A binder for this site faced a problem of mixed chemistry: it had to cover a patch of leucine, valine, isoleucine and proline, much of it on loops with polar backbone groups, while also accommodating the charged side chains around the rim. The target was a Trm112 family protein from Xanthomonadaceae, and the binder was a miniprotein of 93 residues. Every structure and outcome here reflects a computer's prediction of the interface, and none was measured at the bench.

The target sequence was: MDRKLLDLLVCPATHQPLHRLDAAQRERINAAIAQGELRRGDGAIENRPLDDALARRDGKAVYRIEDGIPVLLVDEALDTRGIDALGLR

The starting design was: GAVSPDVVLRYADGSPLPPETADLLAEYLRRLRARRPGLTATPPDAAPRRRPRRGDRRLGEVVLRDADGRPVPVAFPLPPDAPDDRRVVLDFR

A model of the two together, with the target as the first chain:
Amino acid sequence: MDRKLLDLLVCPATHQPLHRLDAAQRERINAAIAQGELRRGDGAIENRPLDDALARRDGKAVYRIEDGIPVLLVDEALDTRGIDALGLR
Amino acid sequence: GAVSPDVVLRYADGSPLPPETADLLAEYLRRLRARRPGLTATPPDAAPRRRPRRGDRRLGEVVLRDADGRPVPVAFPLPPDAPDDRRVVLDFR
């Protein structure tokens, strides 16, 4: 994925910066996915584990990276408001 | 195959974006549209821009619509040399 593209784009809903997940953050989110705890912006429960992804700076939304681009579509975003996605606490 | 110029971006005054920024956005928008085939652009005819959010960076926005007609915004910081009229217009060819 092109780092310049990552630096260019911001969250389409809140305009916050986006940061690439590290392995611990990904594992934490994938555990929540496995337990059926996370919904996409379209309201459906997310069943597919993350591979590469970006977190919104506040940790309340996660966007997948697929085919070399961030998929910045609100209806495909993971709603992570109910977990500590960034591992700050 | 050959790259098609089916994504054209410009400022509202008709001037070009910086070449690297335009190339990155155009490629991103092309790939996003390929992922979501029903996405269409706002026509280039002077749609009003939203007011920039207060903060450290001025933001440009390109708005697409999905197959249901819902807005799908794409937001990015404007470069320092952006015109005073900071609207960015997407023109699908």
């Amino acid at each position: 994925m092109d780092r310049k593209l990552l630096d260019l784009l911001v969250c389409p809903a809140t305009h916050q910066p986006l940061h690439r997940l590290d392995a611990a953050q990904r594992e934490r989110i994938n555990a929540a996915i496995a337990q059926g705890e996370l919904r996409r912006g379209d309201g459906a429960i997310e069943n597919r584990p993350l591979d590469d992804a970006l977190a919104r700076r506040d940790g309340k939304a996660v966007y997948r990276i697929e085919d070399g681009i961030p998929v910045l579509l609100v209806d495909e975003a993971l709603d992570t408001r109910g977990i500590d996605a960034l591992g700050l606490r | 195959g050959a790259v098609s110029p089916d994504v054209v971006l410009r400022y509202a005054d008709g001037s070009p974006l910086p070449p690297e920024t335009a190339d990155l956005l155009a490629e991103y928008l092309r790939r996003l549209r390929a992922r979501r085939p029903g996405l269409t652009a706002t026509p280039p005819d002077a749609a009003p821009r939203r007011r920039p959010r207060r903060g450290d960076r001025r933001l440009g926005e390109v708005v697409l619509r999905d197959a249901d007609g819902r807005p799908v915004p794409v937001a990015f910081p404007l470069p320092p040399d952006a015109p005073d009229d900071r609207r960015v217009v997407l023109d699908f060819r």

In the starting model, the binder's first helix laid L24, L25 and Y28 across the target's leucines, with Y28 also reaching target I69 and P70. Farther along, binder R31, R35 and R36 faced an acidic region. The binder's third strand ran beside target L8, V10 and P12. Each variant was made from the best design so far and compared with it, and substitutions were kept only when the variant came out ahead.

We began with L24E/Y28R/R36N/R51F, and predicted affinity decreased sharply. Binder L24 and Y28 had covered target L5, L8 and L9 between them, R36 had formed salt bridges with target D75 and E76, and R51 had no regular partner. The variant could not be placed reliably on the target. Putting charges over a hydrophobic patch was a plausible cause, although no single substitution could be blamed.

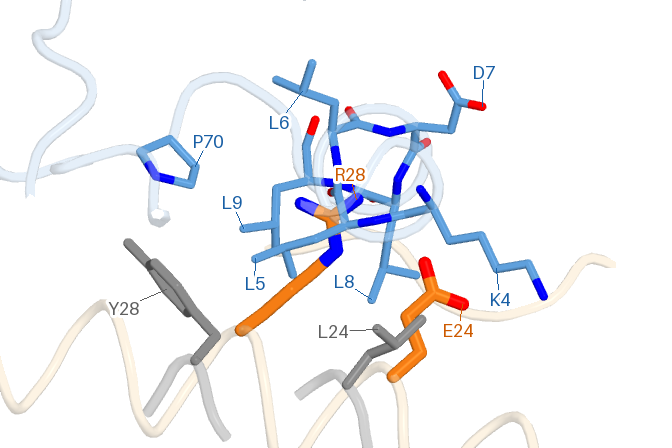
Y28R and L24E are laid onto the earlier design's pose near target K4, L5, L8, L9 and P70, with old side chains gray, new ones orange and target residues blue. The close-ups each come from a single predicted structure, whose polar contacts are dashed; some don't hold up in repeat predictions, and the text doesn't count them.

P77E, in the third strand, came out ahead in the prediction. The proline had rested against target L8 and V10. Glutamate stayed against V10 and added a hydrogen bond between its backbone and that of L8. Proline has no amide hydrogen to donate, so the benefit probably came from making one available. Binder T21 also reached target L8, and binder R57 bonded to the backbone of target H15. We carried P77E forward.

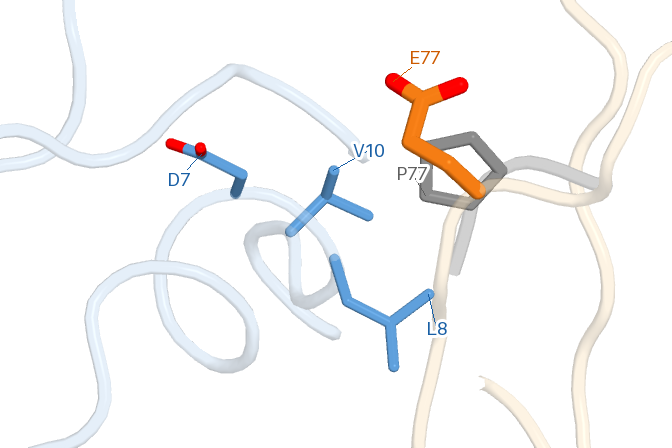
P77E is shown beside target D7, L8 and V10.

Next door, F76H was predicted to be very harmful. Both rings touched target L8, so the contact survived while its chemistry changed. Histidine is smaller and much more polar than phenylalanine, and presumably made a poor cover for a leucine. Elsewhere, binder R36 lost its salt bridge with target D75.

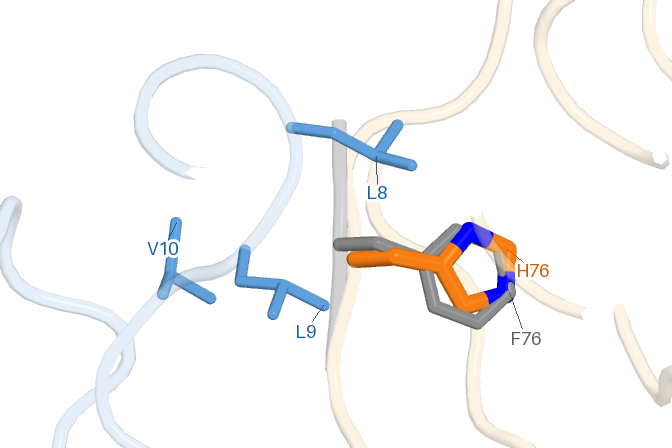
F76H is shown with target L8, L9 and V10.

With R35A, predicted binding was reduced. The arginine had extended from the helix to pair with target E66 and E76 and lie against V71, whereas alanine made no lasting contact. Binder R36 switched from target D75 to E66, but that apparently could not make up for the surface left uncovered.

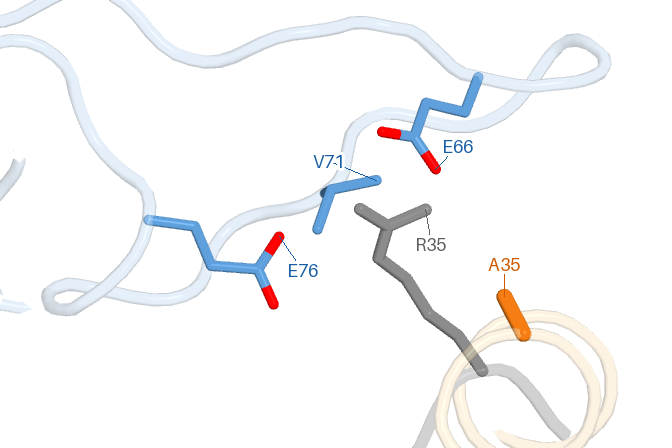
R35A is shown with target E66, V71 and E76.

A75W/F76I left predicted binding essentially unchanged. Tryptophan preserved alanine's backbone hydrogen bond to target V10, leaned on P12 and H15, and hydrogen-bonded to the histidine. Isoleucine still met target L8, although binder L25 no longer did. This suggested that position 76 could accept another hydrophobic side chain, unless a gain from tryptophan was hiding a loss.

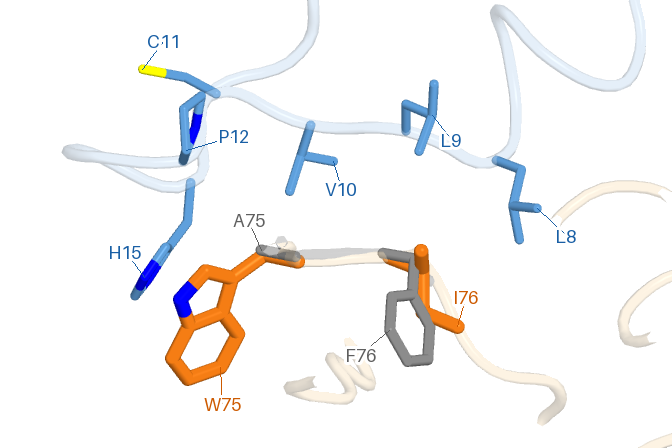
A75W and F76I are shown along target L8, V10, P12 and H15.

R36Q, in the loop after the helix, was predicted to be harmless. Glutamine gave up the salt bridges to target D75 and E76 and only grazed L73, where arginine had made fuller contact. Exposed charges are already well solvated by water, which may explain why those pairings seemed worth so little. With no gain, the arginine stayed.

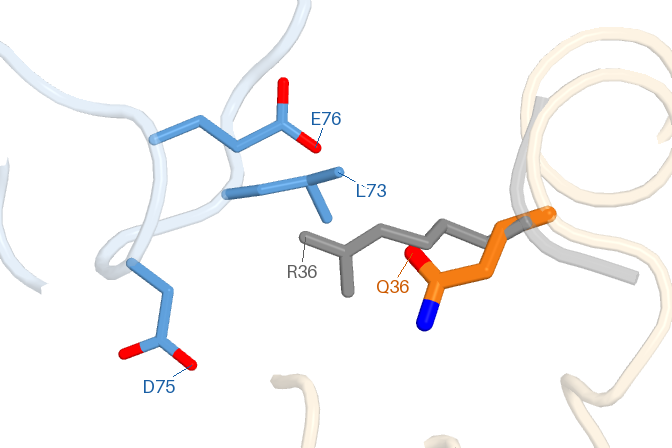
R36Q is shown near target L73, D75 and E76.

Predicted affinity held about level with L24N. Leucine had sat against target K4, L5 and L8, and asparagine merely brushed those residues and D2. Such a loss of hydrophobic contact might have been expected to matter, and the contacts did not explain why it was tolerated.

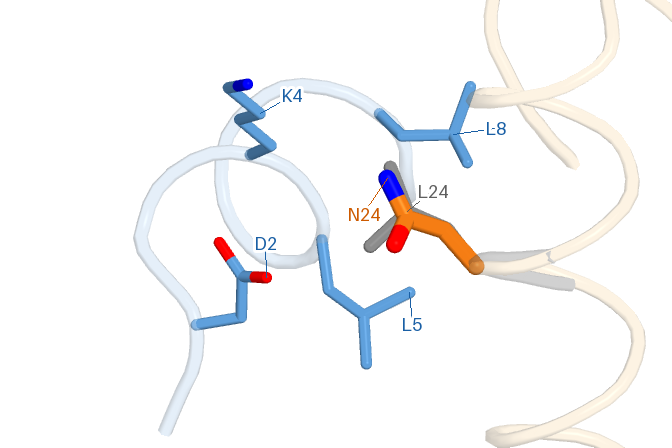
L24N is shown facing target D2, K4, L5 and L8.

The variant L24R/F76T came out far behind in the prediction. Arginine traded contact with target L5 and L8 for a salt bridge to D2, while bringing its positive charge close to target K4. Threonine touched target L8 and bonded to its backbone, but binder L25 lost hold of that leucine. Charge repulsion and a smaller, more polar residue at 76 were both reasonable suspects.

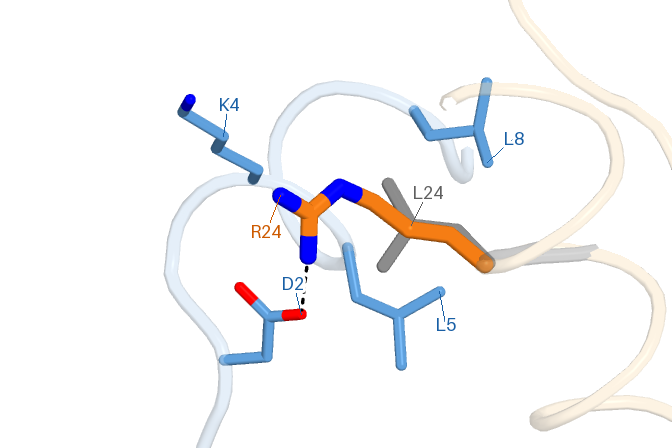
L24R is shown with target D2, K4, L5 and L8.

R31K/L59F/E61P/F76Q was predicted to destabilize the complex severely. Lysine stayed against target I69 but lacked arginine's hydrogen bond to the D67 backbone. Binder positions 59 and 61 lost touch with target H15, position 76 left target L8, and the whole binder shifted. Proline may have disturbed the second strand, and a polar residue at 76 again accompanied a large loss, but these effects could not be separated.

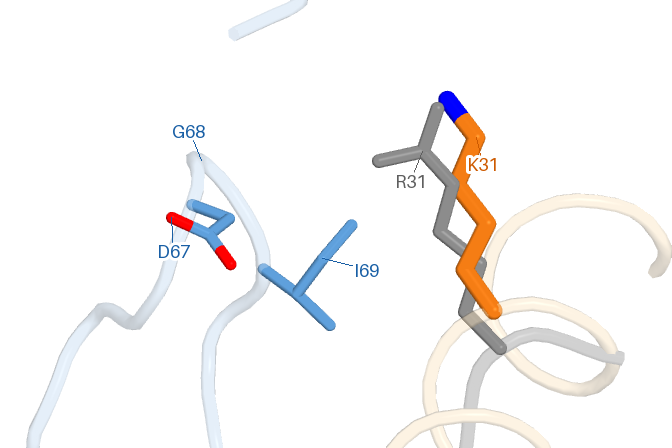
R31K is shown beside target D67, G68 and I69.

For R31M/A75G, predicted affinity decreased. Methionine retained the contact with target I69 without bonding to the D67 backbone, while glycine kept the backbone hydrogen bond to target V10. Glycine is flexible and generally a poor strand former, so it may have loosened this stretch of the binder. The missing arginine bond could also have contributed.

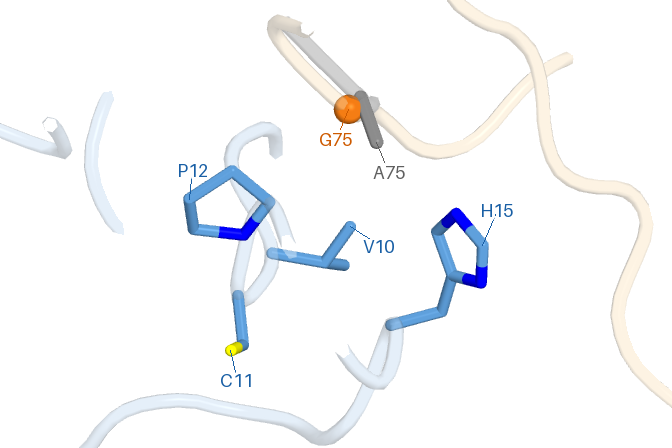
A75G is shown with target V10, C11, P12 and H15.

E77N made no appreciable difference to predicted binding. Asparagine gave up the contact with target V10, added a hydrogen bond to the D7 backbone, and preserved the backbone pairing with L8. The negative charge therefore looked dispensable, as we would expect if the earlier gain had come from replacing proline.

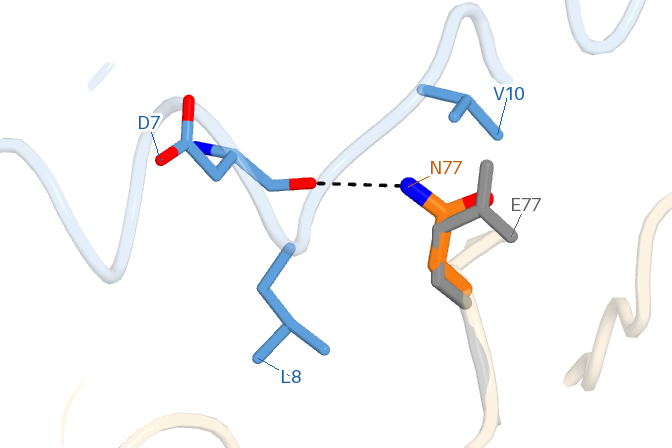
E77N is shown next to target D7, L8 and V10.

The combination E20D/R31M/L32I/E61D finished about even in the prediction. The shorter aspartates lost a salt bridge to target K4 from position 20 and a faint contact with target H15 from position 61. Methionine still met target I69, isoleucine still met L73, and binder Y28 gained contact with target L72. Because R31M was tolerated here, glycine became the likelier culprit in R31M/A75G, although neither variant isolated it.

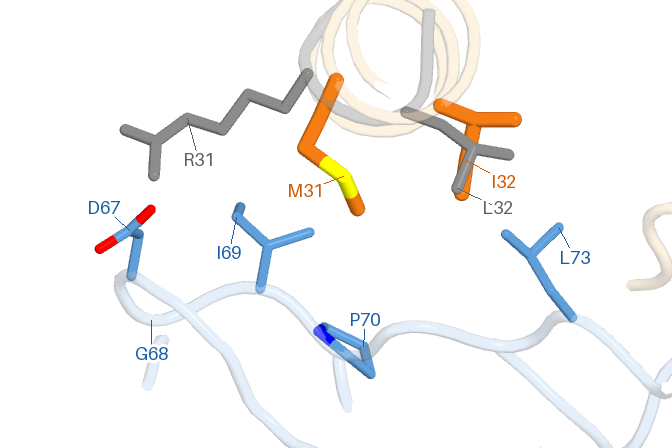
R31M and L32I are shown near target D67, I69, P70 and L73.

With L32Y/L59I, predicted binding was improved. On the helix, tyrosine lay against target I69, whereas leucine had touched L73. On the second strand, isoleucine kept target H15 and also reached V10. Binder V72 now covered target L73, although binder Y28 lost its hydrogen bond to the target's L72 backbone. Broader hydrophobic coverage was a plausible reason for the gain, and both substitutions joined P77E in the best design so far.

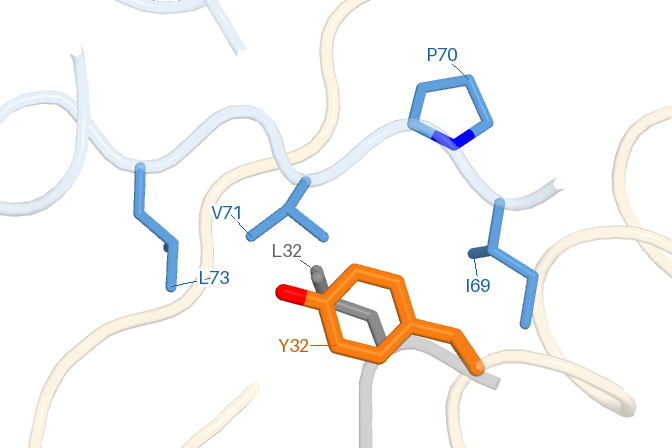
L32Y is shown with target I69, P70, V71 and L73.

P73Y was predicted to be harmful. The binder's proline had nestled against target P12, but tyrosine only skimmed P12 and L72. Although binder F76 gained a contact with target L9, the compact proline ring seemed to suit this part of the third strand better, perhaps also by holding the backbone in shape.

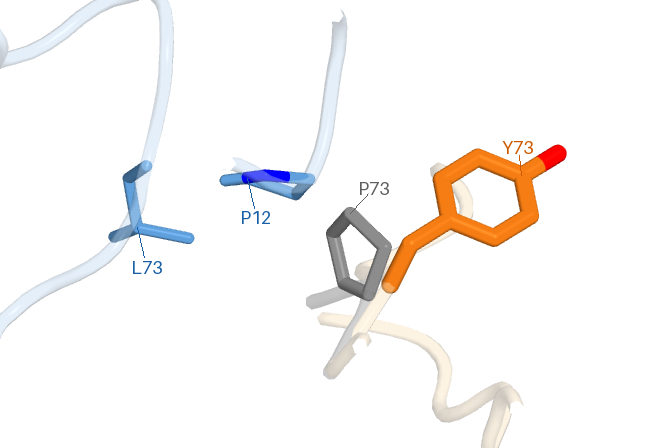
P73Y is shown near target P12 and L73.

R36V/R57T/R70K/P71M came out behind in the prediction. Valine lost the salt bridge to target E76, and threonine lost the hydrogen bond to the target's H15 backbone. Lysine found a new partner in target D75, while position 71 stayed out of contact. Since R36Q had been tolerated, suspicion fell on the loss of binder R57, though valine or the removal of proline could also have mattered.

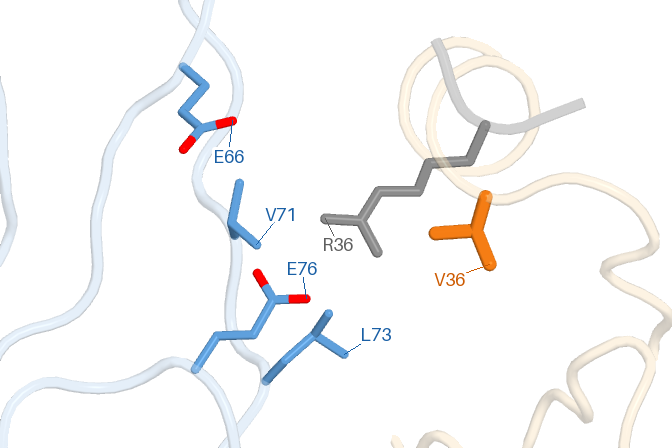
R36V is shown with target E66, V71, L73 and E76.

Predicted affinity increased with A2P/S4A/R35L/D91E. Of these positions, only 35 contacted the target. Arginine there had by now been pairing with target E66 and D67; leucine gave up those salt bridges and fitted against E66, D67 and I69. Binder R36 took over the pairing with target E66, and binder A75 met target P12. Set beside R35A, this suggested that bulk mattered more than charge at 35, though the other substitutions may have helped. We carried all four forward.

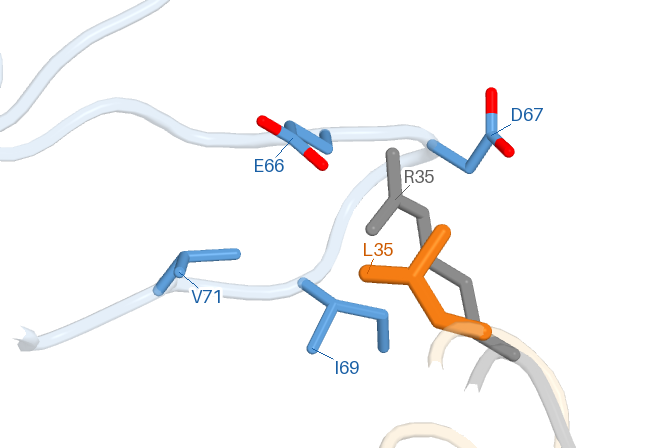
R35L is shown beside target E66, D67, I69 and V71.

A75V was neutral in the prediction. Valine kept alanine's backbone bond to target V10 and its contact with P12, and added side-chain contact with V10. Binder I59 lost that same partner, however, so one hydrophobic group may simply have replaced another.

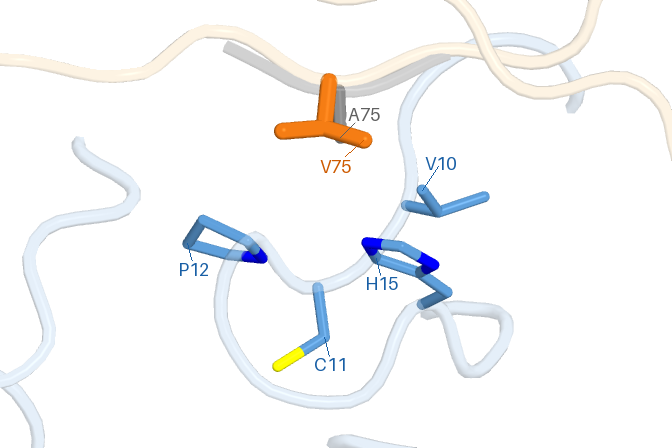
A75V is shown along target V10, C11, P12 and H15.

After E77L, predicted binding was about the same. Leucine maintained the backbone hydrogen bond with target L8 and the contact with V10, though it no longer lay against L8. Acidic, neutral polar and hydrophobic residues had now performed alike here, which pointed to the backbone as the useful part.

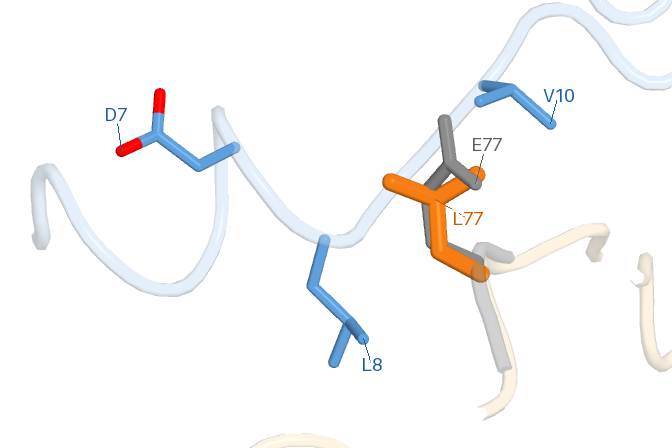
E77L is shown with target D7, L8 and V10.

E61Q/A75I left predicted affinity roughly where it was. Glutamine lost a marginal contact with target P12. Isoleucine kept the backbone bond and spread over target V10, P12 and H15, while binder I59 lost both V10 and H15. Binder positions 59 and 75 again appeared to compete for one surface, and neither substitution was kept.

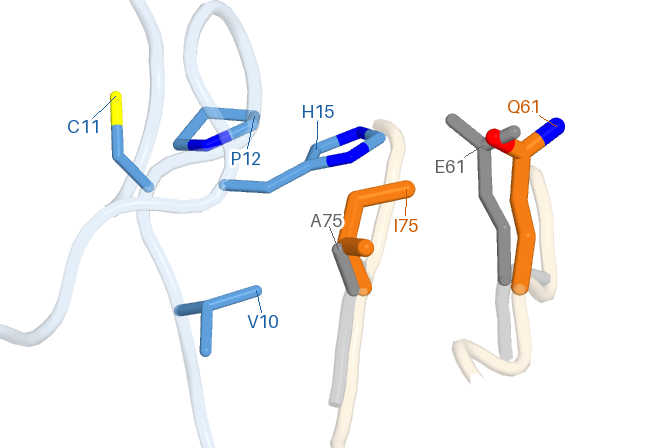
A75I and E61Q are shown near target V10, P12 and H15.

The best design overall carried A2P/S4A/L32Y/R35L/L59I/P77E/D91E. It came out far ahead of the starting design in the prediction, with a confidently modelled interface.

Its sequence was: GPVAPDVVLRYADGSPLPPETADLLAEYLRRYRALRPGLTATPPDAAPRRRPRRGDRRIGEVVLRDADGRPVPVAFELPPDAPDDRRVVLEFR

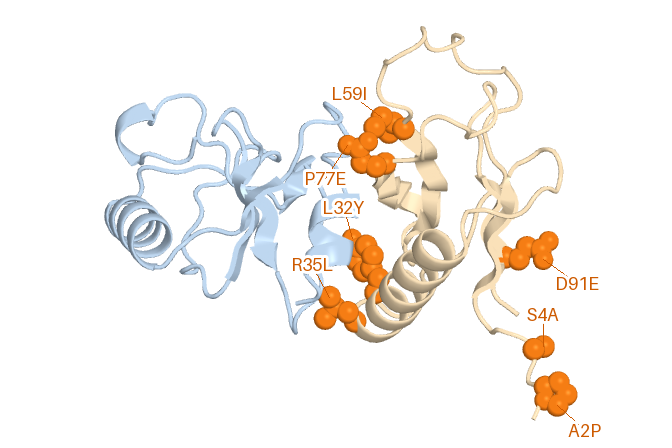
The whole final complex is shown with the target pale blue, the binder pale orange and the side chains that differ from the start as orange spheres.

So what did this target want from a binder? The predictions favored a strand whose backbone paired with target V10 and L8 through binder positions 75 and 77. Alanine sufficed at 75, and each residue tried at 77 served provided it had an amide hydrogen. Between them, position 76 called for a substantial hydrophobic side chain against target L8, while proline at 73 suited target P12.

On the binder's helix, the favored designs kept Y28 over the hydrophobic patch, although it was never tested alone, and ended with tyrosine at 32 and leucine at 35 around target I69. Binder I59 and R57 attended to the region around target H15. The predictions argued against polar residues at 76, alanine at 35 and tyrosine at 73, and less certainly against charges at 24 or 28 and glycine at 75. On the whole, they favored paired backbone and well-covered hydrophobic surface over individual salt bridges at the rim.